# Tuning a minibinder against an F5/8 type C domain-containing protein

The target is an F5/8 type C domain-containing protein from the Bacteroidota/Chlorobiota group, and the sequence here may cover just one domain.

Target sequence: MAMIWELVRNWNMQNRWESRWIPFEFEEKNFGNKSFYNAVCIEFVWEDVSGTLNGKISFRVSNNQKTYRVLKEIDVNSENNRTNSYFLNIFYPSFQFFKVVYEPNGIANGRLSVGVLFK

Starting minibinder, 67 residues: QFLMSKTEYKIYKVIKKYVKKNPGASLKEILKEVGKKFPKEKPEKLSQEIQQYKQNPDMNPVVIKND

This is the structural model for those sequences.
């Protein structure tokens, strides 16, 4: 069963944003069922970006929520209010948790949205 | 639908209730009142949740049971 969830929508990219640690395997409140997914697709969308430098989005994984590894960093460039997107696919994740962190690093304008699809 | 932990959902509900009662409240005022109810939470996290709610007041949360 594929699940599409929002982590953040239209976030003001002048400000840092980070998710909490999100389990790759979780129970939904209503059913108490535990779900194991073969893949996780994270979609990063930024719109109307401007600024002097590139913002950074990091995708982090962890087994203990204390120490982590950065699996991917994405530069959000500021080329003339550019709108763009990036899809990250993680197949058969072997880590317990993930986190998304956005750092503005000189971004003057922009809207960030992050969604997650569990397959 | 917005994916939330149980703790994030509790924070969301307090923010929603306060903002509905006080629609003109500043971020600083909301943070002060919400902070009283969640003293163990970092102010930066609470500020982020307040800003997310104000930007998306019609959030439809989905809650993760396992933290």
């Amino acid at each position: 069963m594929a699940m599409i969830w929002e982590l953040v929508r239209n976030w003001n990219m002048q400000n840092r944003w980070e998710s909490r640690w999100i389990p790759f395997e979780f129970e939904e409140k209503n059913f108490g069922n535990k779900s194991f997914y073969n893949a996780v697709c994270i979609e990063f969308v930024w719109e109307d970006v401007s600024g002097t430098l590139n913002g950074k989005i990091s995708f982090r994984v962890s087994n203990n929520q204390k120490t982590y590894r950065v699996l991917k960093e994405i530069d959000v460039n500021s080329e003339n209010n550019r709108t763009n997107s990036y899809f990250l696919n993680i197949f058969y994740p072997s880590f317990q948790f993930f986190k998304v962190v956005y750092e503005p690093n000189g971004i003057a304008n922009g809207r960030l949205s992050v969604g997650v699809l569990f397959k | 639908q917005f994916l939330m932990s149980k703790t994030e959902y509790k924070i969301y509900k307090v923010i929603k209730k306060y903002v509905k009662k006080n629609p003109g409240a500043s971020l600083k005022e909301i943070l002060k009142e919400v902070g009283k109810k969640f003293p163990k939470e970092k102010p930066e996290k609470l500020s982020q949740e307040i800003q997310q709610y104000k930007q998306n007041p019609d959030m439809n949360p989905v809650v993760i049971k396992n933290d």

The site follows a target strand from Trp5 to Trp11, then a stretch of mostly loop from Asn15 to Lys29. The starting binder lays its first strand along that target strand, rests its third helix against target Trp11 and Trp17, and runs its tail past target Pro23 and Phe26.

All structures and outcomes here are computed, and none has been confirmed by experiment. Substitutions always refer to the binder, and each variant is built on and compared with the best design so far.

## Variant 1: p.Phe2Lys

The complex formed with p.Phe2Lys is likely looser than with the starting design. Binder Phe2, in the first strand, lies across target Glu6, Leu7, Val8 and Arg9. Lysine reaches only Leu7 of these, though it hydrogen bonds to that residue's backbone. A slender, charged chain seems a poor replacement for a broad ring, and Phe2 stays.

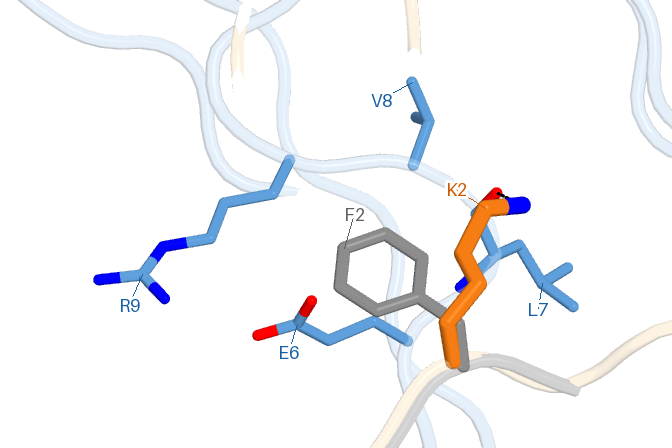
The p.Phe2Lys site, with the old side chain gray, the new one orange, and target Glu6 through Arg9 blue. These views use one predicted model apiece and draw its polar contacts as dashes; only those that persist from model to model count as bonds in the text.

## Variant 2: p.Asn56Asp

The substitution p.Asn56Asp is predicted to leave a far weaker binder. Binder Asn56, in the loop after the third helix, touches target Arg9 and hydrogen bonds to its backbone. With aspartate, the binder cannot be placed reliably. An acid beside arginine looks attractive, but aspartate's side chain cannot donate a hydrogen bond, which may matter here. Asn56 stays.

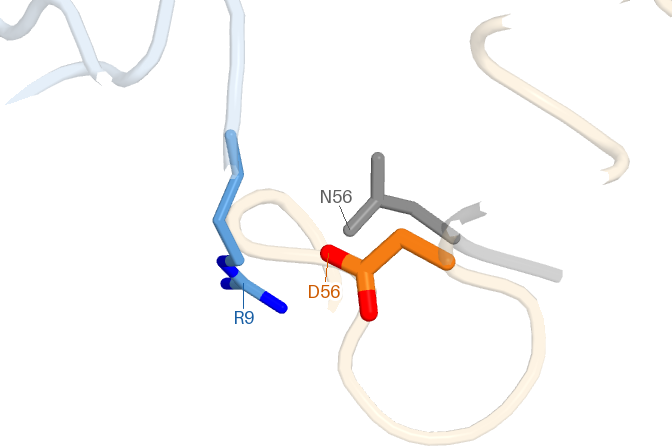
The p.Asn56Asp variant laid onto the earlier pose, beside target Arg9.

## Variant 3: p.Gln52Leu and p.Asn56Trp

Modelled binding moves sharply downward after p.Gln52Leu and p.Asn56Trp. Binder Gln52, in the third helix, meets target Val8, and binder Asn56 meets target Arg9. No dependable complex emerges with the replacements. Hydrophobic bulk may fit poorly against this strand, but neither substitution can be blamed alone. Both are dropped.

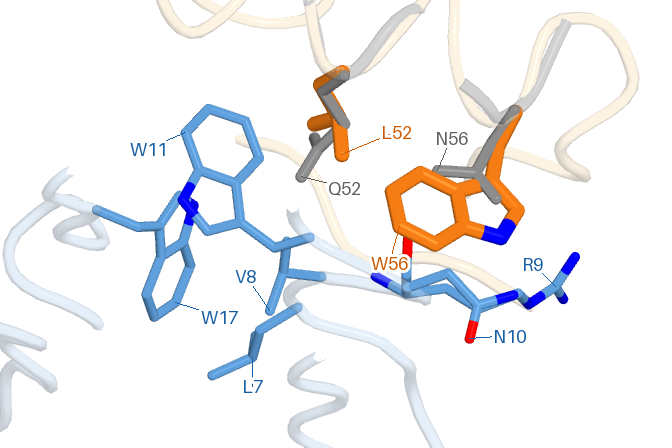
The p.Gln52Leu and p.Asn56Trp variant laid onto the earlier pose, with target Leu7 through Trp11 and Trp17.

## Variant 4: p.Val19Ile and p.Lys65Asp

With p.Val19Ile and p.Lys65Asp, the binder gains predicted affinity. Binder position 19, in the first helix, has no lasting target contact before or after. In the tail, Lys65 lies against target Glu27, Glu28 and Lys29, whereas aspartate only grazes Glu27 and Lys29. These thinner contacts do not explain the gain. Both substitutions carry forward.

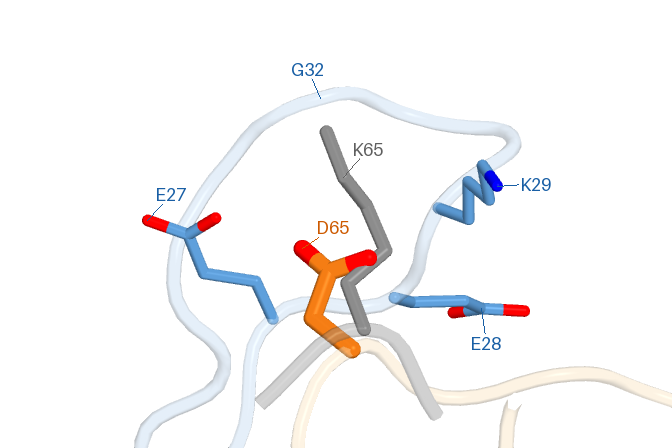
The p.Lys65Asp site with target Glu27, Glu28, Lys29 and Gly32.

## Variant 5: p.Glu8Asp and p.Gln51Lys

Binding after p.Glu8Asp and p.Gln51Lys is reduced, according to the prediction. In the binder's first helix, Asp8 keeps the salt bridge that Glu8 makes with target Arg20. In the third helix, Lys51 rests on target Trp11 as Gln51 does. The shorter acid or the added positive charge could be costly, but such similar contacts leave the cause open. Neither is kept.

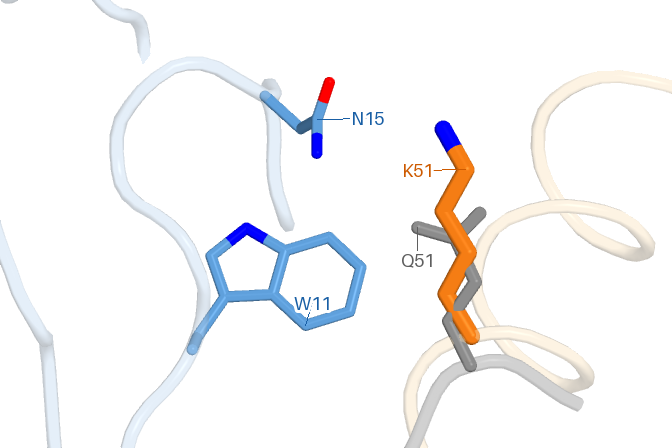
The p.Gln51Lys site with target Trp11 and Asn15.

## Variant 6: p.Asp58Asn and p.Ile64Pro

The complex bearing p.Asp58Asn and p.Ile64Pro is predicted to be about as tight as with the best design so far. Binder loop residue 58 loses its salt bridge to target Arg9. In the second strand, proline keeps isoleucine's contact with target Phe26 and trades target Pro23 for Phe31, while binder Asp67 gains a salt bridge to target Arg20. Gains and losses may cancel, and the pair is not adopted.

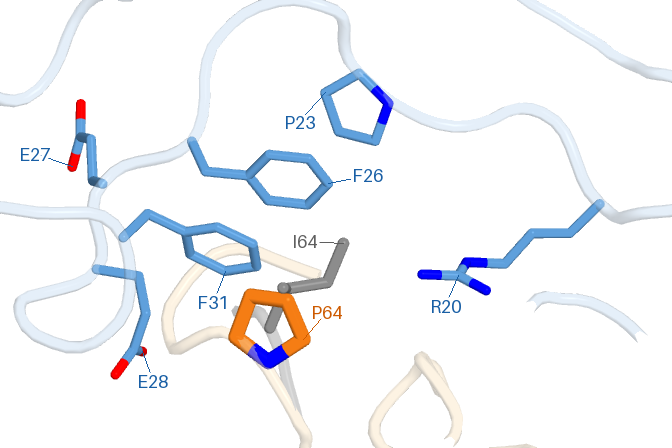
The p.Ile64Pro site with target residues including Pro23, Phe26 and Phe31.

## Variant 7: p.Gln52Lys

The substitution p.Gln52Lys leaves a binder expected to be much weaker. Binder Gln52 sits against target Val8, and the lysine version has no trustworthy placement. A positive charge near target Arg9 may be unwelcome. Since Variant 3 also removes this glutamine, a need for its neutral amide would fit both results. Gln52 stays.

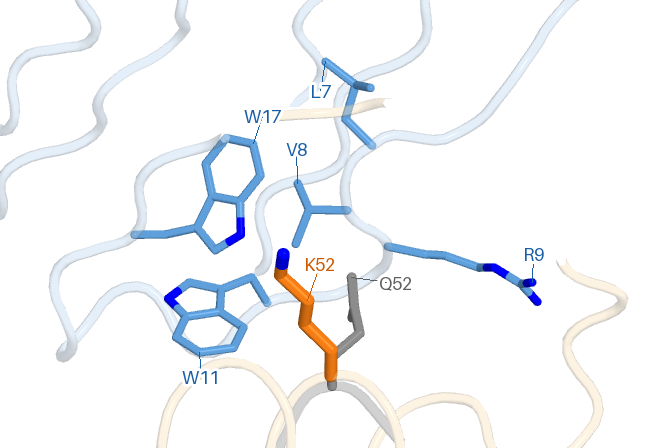
The p.Gln52Lys variant laid onto the earlier pose, with target residues including Val8, Arg9 and Trp11.

## Variant 8: p.Phe2Tyr

Computed binding moves downward after p.Phe2Tyr. Tyrosine covers the same target stretch as phenylalanine, Glu6 through Arg9, and adds a hydrogen bond to the Arg9 backbone. Meanwhile, binder Gln1 loses a hydrogen bond to target Glu6. Taking the hydroxyl out of water may cost more than the new bond repays. Phenylalanine is retained.

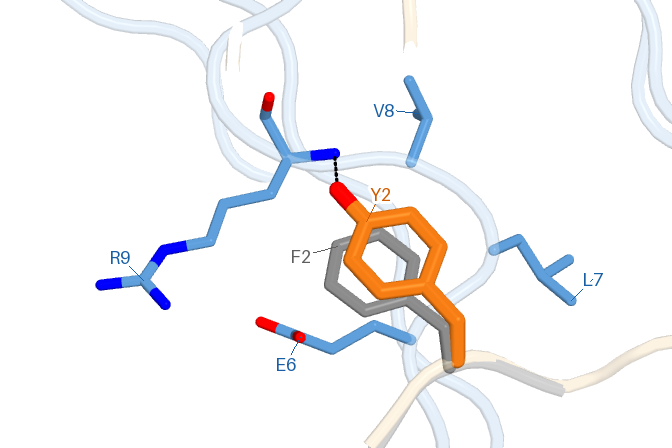
The p.Phe2Tyr site with target Glu6 through Arg9.

## Variant 9: p.Phe2Glu and p.Lys6Ala

As a result of p.Phe2Glu and p.Lys6Ala, much predicted affinity is lost. The variant yields no reliable bound arrangement. Binder Lys6, in the first helix, has no stable target contact to lose, so suspicion falls on swapping the ring for an acid near target Glu6. That fits the other position 2 results, though alanine may contribute. Both are discarded.

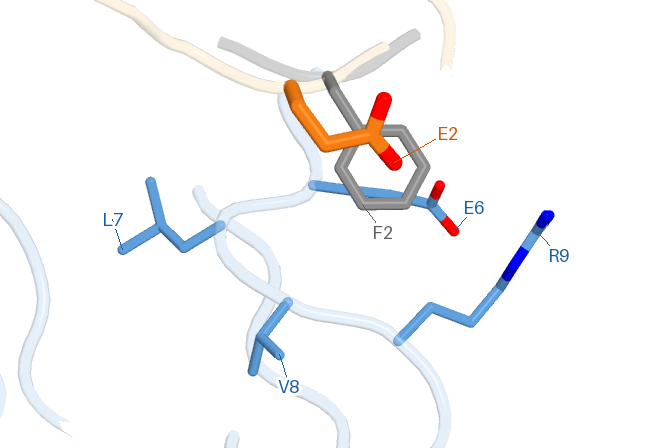
The p.Phe2Glu site with target Glu6 through Arg9.

## Variant 10: p.Gln1Phe and p.Asn66Leu

Binding after p.Gln1Phe and p.Asn66Leu is predicted to be reduced. At the binder's N-terminus, phenylalanine keeps glutamine's backbone bonds to target Glu6 and adds contact with target Met3 and Trp5. In the tail, Asn66 only brushes target Pro23, while leucine settles against it and target Arg20. The extra contacts do not account for the decline, and neither substitution is kept.

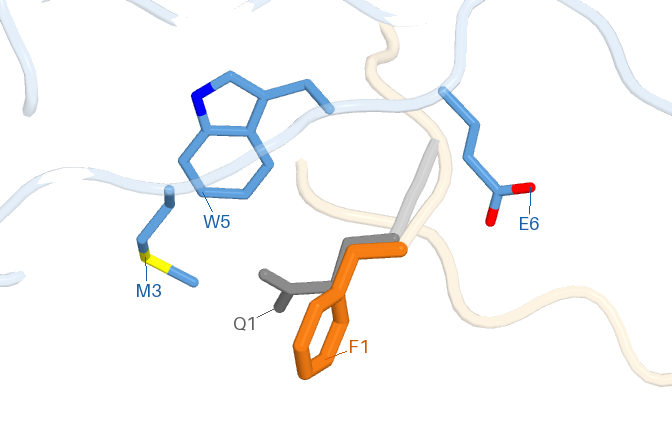
The p.Gln1Phe site with target Met3, Trp5 and Glu6.

## Variant 11: p.Gln48Met and p.Ile64Phe

The complex with p.Gln48Met and p.Ile64Phe is modelled as far looser. Binder Gln48, in the third helix, lies against target Trp11 and Trp17 and hydrogen bonds to the backbone of target Glu18. Methionine keeps the tryptophan contacts but loses the bond. Binder Phe64 retains target Pro23 and Phe26 and also reaches Ile22. The lost polar anchor is a plausible cause, as is the bulkier ring. Both are dropped.

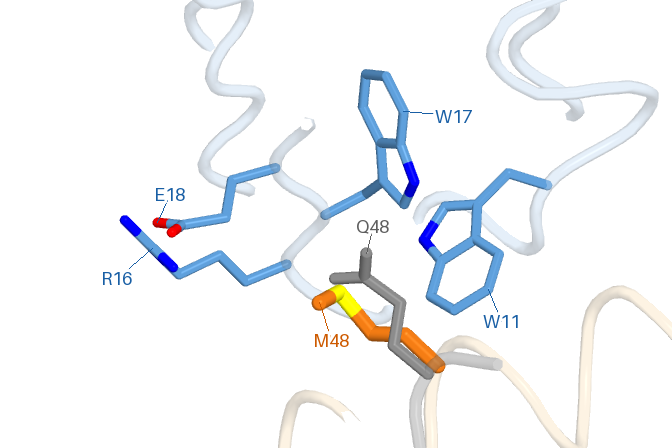
The p.Gln48Met site with target Trp11, Arg16, Trp17 and Glu18.

## Variant 12: p.Lys45Ile and p.Glu49Gln

Together, p.Lys45Ile and p.Glu49Gln leave a stronger binder in the prediction. Neither original residue, both in the third helix, engages the target consistently. Now Ile45 rests against target Glu18, Gln49 skims target Arg20, and binder Glu41 forms a salt bridge with that arginine. New packing and one fewer positive charge nearby may both help, though their shares cannot be separated. The pair carries forward.

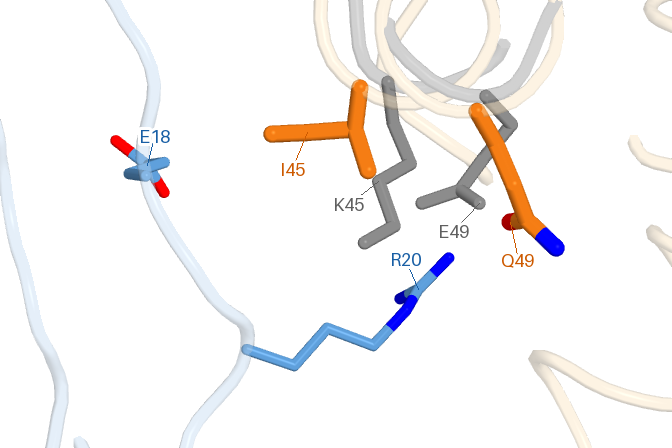
The p.Lys45Ile and p.Glu49Gln sites with target Glu18 and Arg20.

## Variant 13: p.Ser5Leu

Modelled binding moves upward after p.Ser5Leu. Serine, in the binder's first strand, hardly reaches target Arg20, while leucine sits against it. Binder Phe2 also picks up contact with target Leu7. Arginine has a hydrocarbon stem beneath its charged tip, which probably makes leucine a suitable neighbour. Leu5 joins the best design so far.

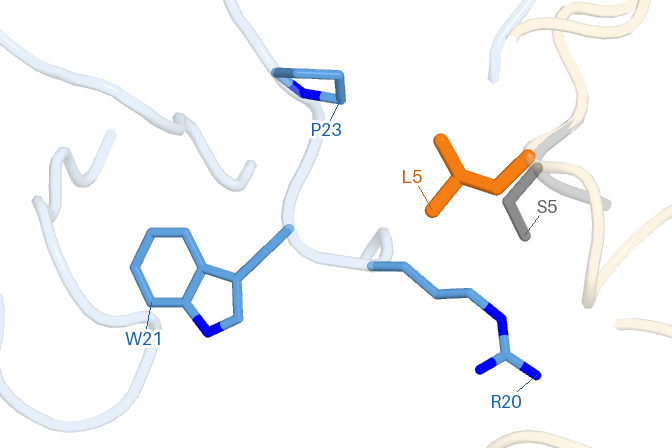
The p.Ser5Leu site with target Arg20, Trp21 and Pro23.

## Variant 14: p.Phe2Tyr and p.Glu8Gln

With p.Phe2Tyr and p.Glu8Gln, a great deal of computed affinity is lost. Binder Tyr2 touches target Glu6 and Arg9 but gives up Leu7 and Val8. Binder Gln8 still meets target Arg20, without the salt bridge. The drop exceeds that for tyrosine alone, suggesting that the charge matters, although the surrounding design has changed since Variant 8. Neither is kept.

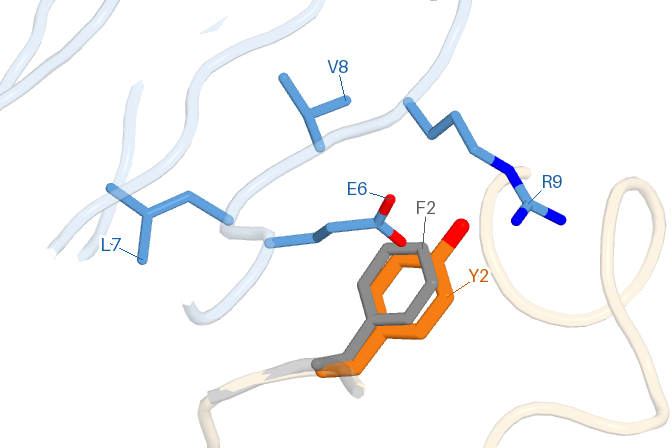
The p.Phe2Tyr site in this variant, with target Glu6 through Arg9.

## Variant 15: p.Glu8Arg

Binding after p.Glu8Arg is expected to be greatly reduced. Binder Glu8 pairs with target Arg20, and with arginine in its place no convincing complex appears. The likely reason is that attraction becomes repulsion, perhaps compounded by the longer side chain. Glu8 stays.

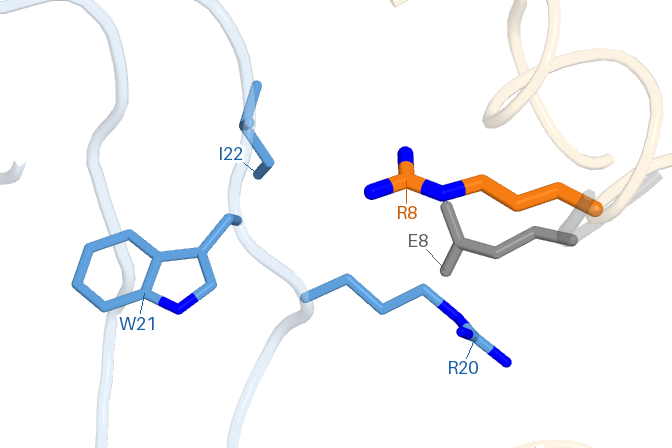
The p.Glu8Arg variant laid onto the earlier pose, with target Arg20, Trp21 and Ile22.

## Variant 16: p.Leu5Tyr and p.Asn60Lys

The complex bearing p.Leu5Tyr and p.Asn60Lys is predicted to be much looser. Where binder Leu5 covers target Arg20, tyrosine instead meets target Trp21 and Pro23 and hydrogen bonds to the Trp21 backbone. Binder loop position 60 has no persistent target contact either way. Leaving the arginine may be the cost, though the added lysine could act indirectly. Both are discarded.

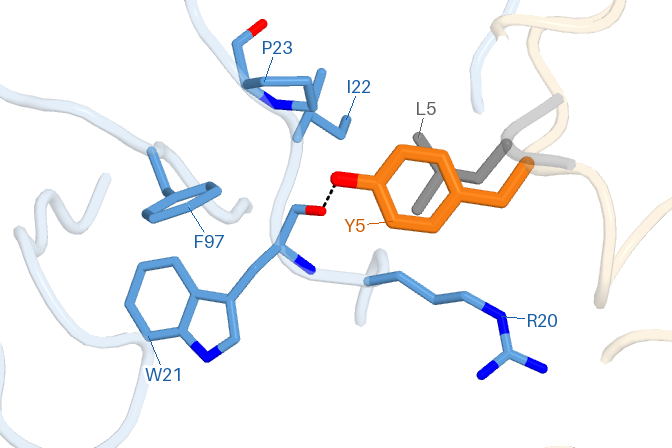
The p.Leu5Tyr site with target Arg20 through Pro23 and Phe97.

## Variant 17: p.Gln1Pro and p.Gln49Asp

The pair p.Gln1Pro and p.Gln49Asp leaves a binder of about equal predicted strength. Binder Pro1 preserves the backbone hydrogen bond to target Glu6 and touches target Met3. Binder Asp49 turns a glancing contact with target Arg20 into a salt bridge. Since binder Glu8 and Glu41 already pair with that arginine, another acid may add little. The pair is not adopted.

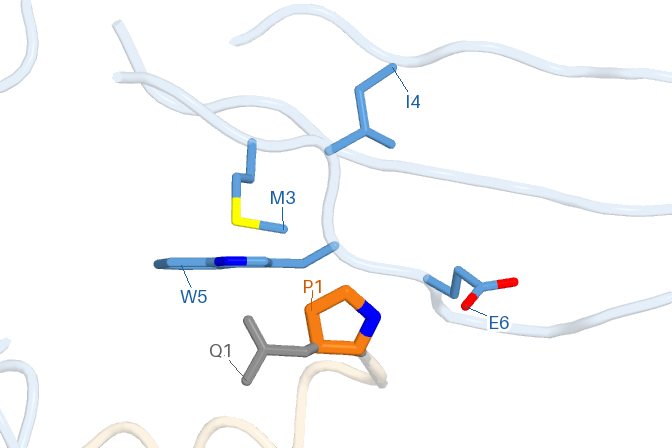
The p.Gln1Pro site with target Met3 through Glu6.

## Variant 18: p.Glu8Ala and p.Asn56His

Predicted binding moves downward after p.Glu8Ala and p.Asn56His. Binder Ala8 touches target Arg20 but cannot form the salt bridge. Binder His56 stays against target Arg9 and gains a bond to its backbone, while binder Gln52 loses its own bond there and its contact with target Val8. Either change could be responsible, and neither is kept.

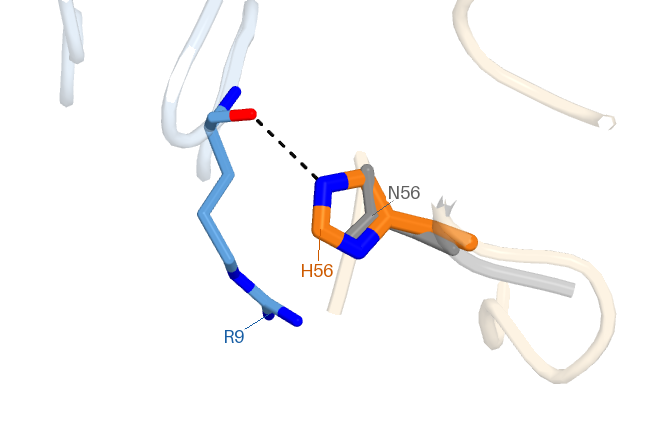
The p.Asn56His site with target Arg9.

## What this target wants from a binder

The best design overall is Variant 13, carrying p.Ser5Leu, p.Val19Ile, p.Lys45Ile, p.Glu49Gln and p.Lys65Asp. It is predicted to bind far better than the starting design, with a confidently modelled interface.

Final sequence: QFLMLKTEYKIYKVIKKYIKKNPGASLKEILKEVGKKFPKEKPEILSQQIQQYKQNPDMNPVVIDND

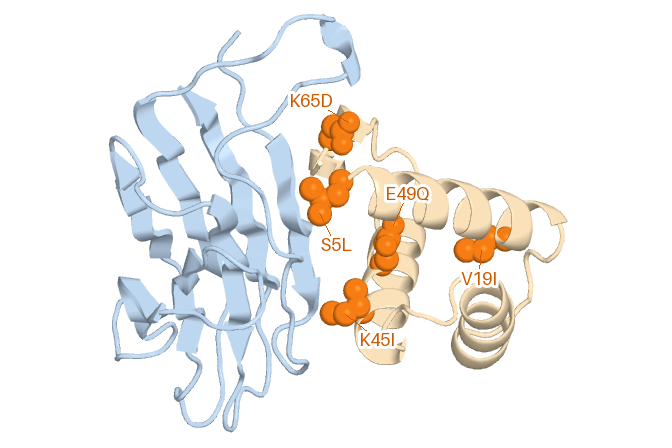
The final complex, with the target pale blue, the binder pale orange, and side chains that differ from the start as orange spheres.

Along the target strand, the predictions favor phenylalanine at binder position 2, spanning target Glu6 through Arg9, flanked by backbone hydrogen bonds from binder positions 1 and 3. They also favor keeping neutral amides at binder positions 48, 51, 52 and 56, facing target Val8, Arg9, Trp11 and Trp17. The evidence is clearest for 52 and 56, each changed on its own.

Around target Arg20, the predictions favor acids combined with aliphatic packing. Binder Glu8 and Glu41 supply salt bridges, Leu5 lies against the arginine, and Ile45 meets nearby target Glu18. In the tail, binder Val62 and Ile64 provide hydrophobic contact with target Trp5, Pro23 and Phe26, though proline at 64 appears tolerable.

The predictions argue against a charge or hydroxyl at binder position 2, arginine at 8, lysine at 52 and aspartate at 56. Paired substitutions also cast doubt on neutral residues at 8, methionine at 48 and aromatic rings at 5 or 64. Extra contacts alone are a poor guide, since several variants add them and still lose predicted affinity.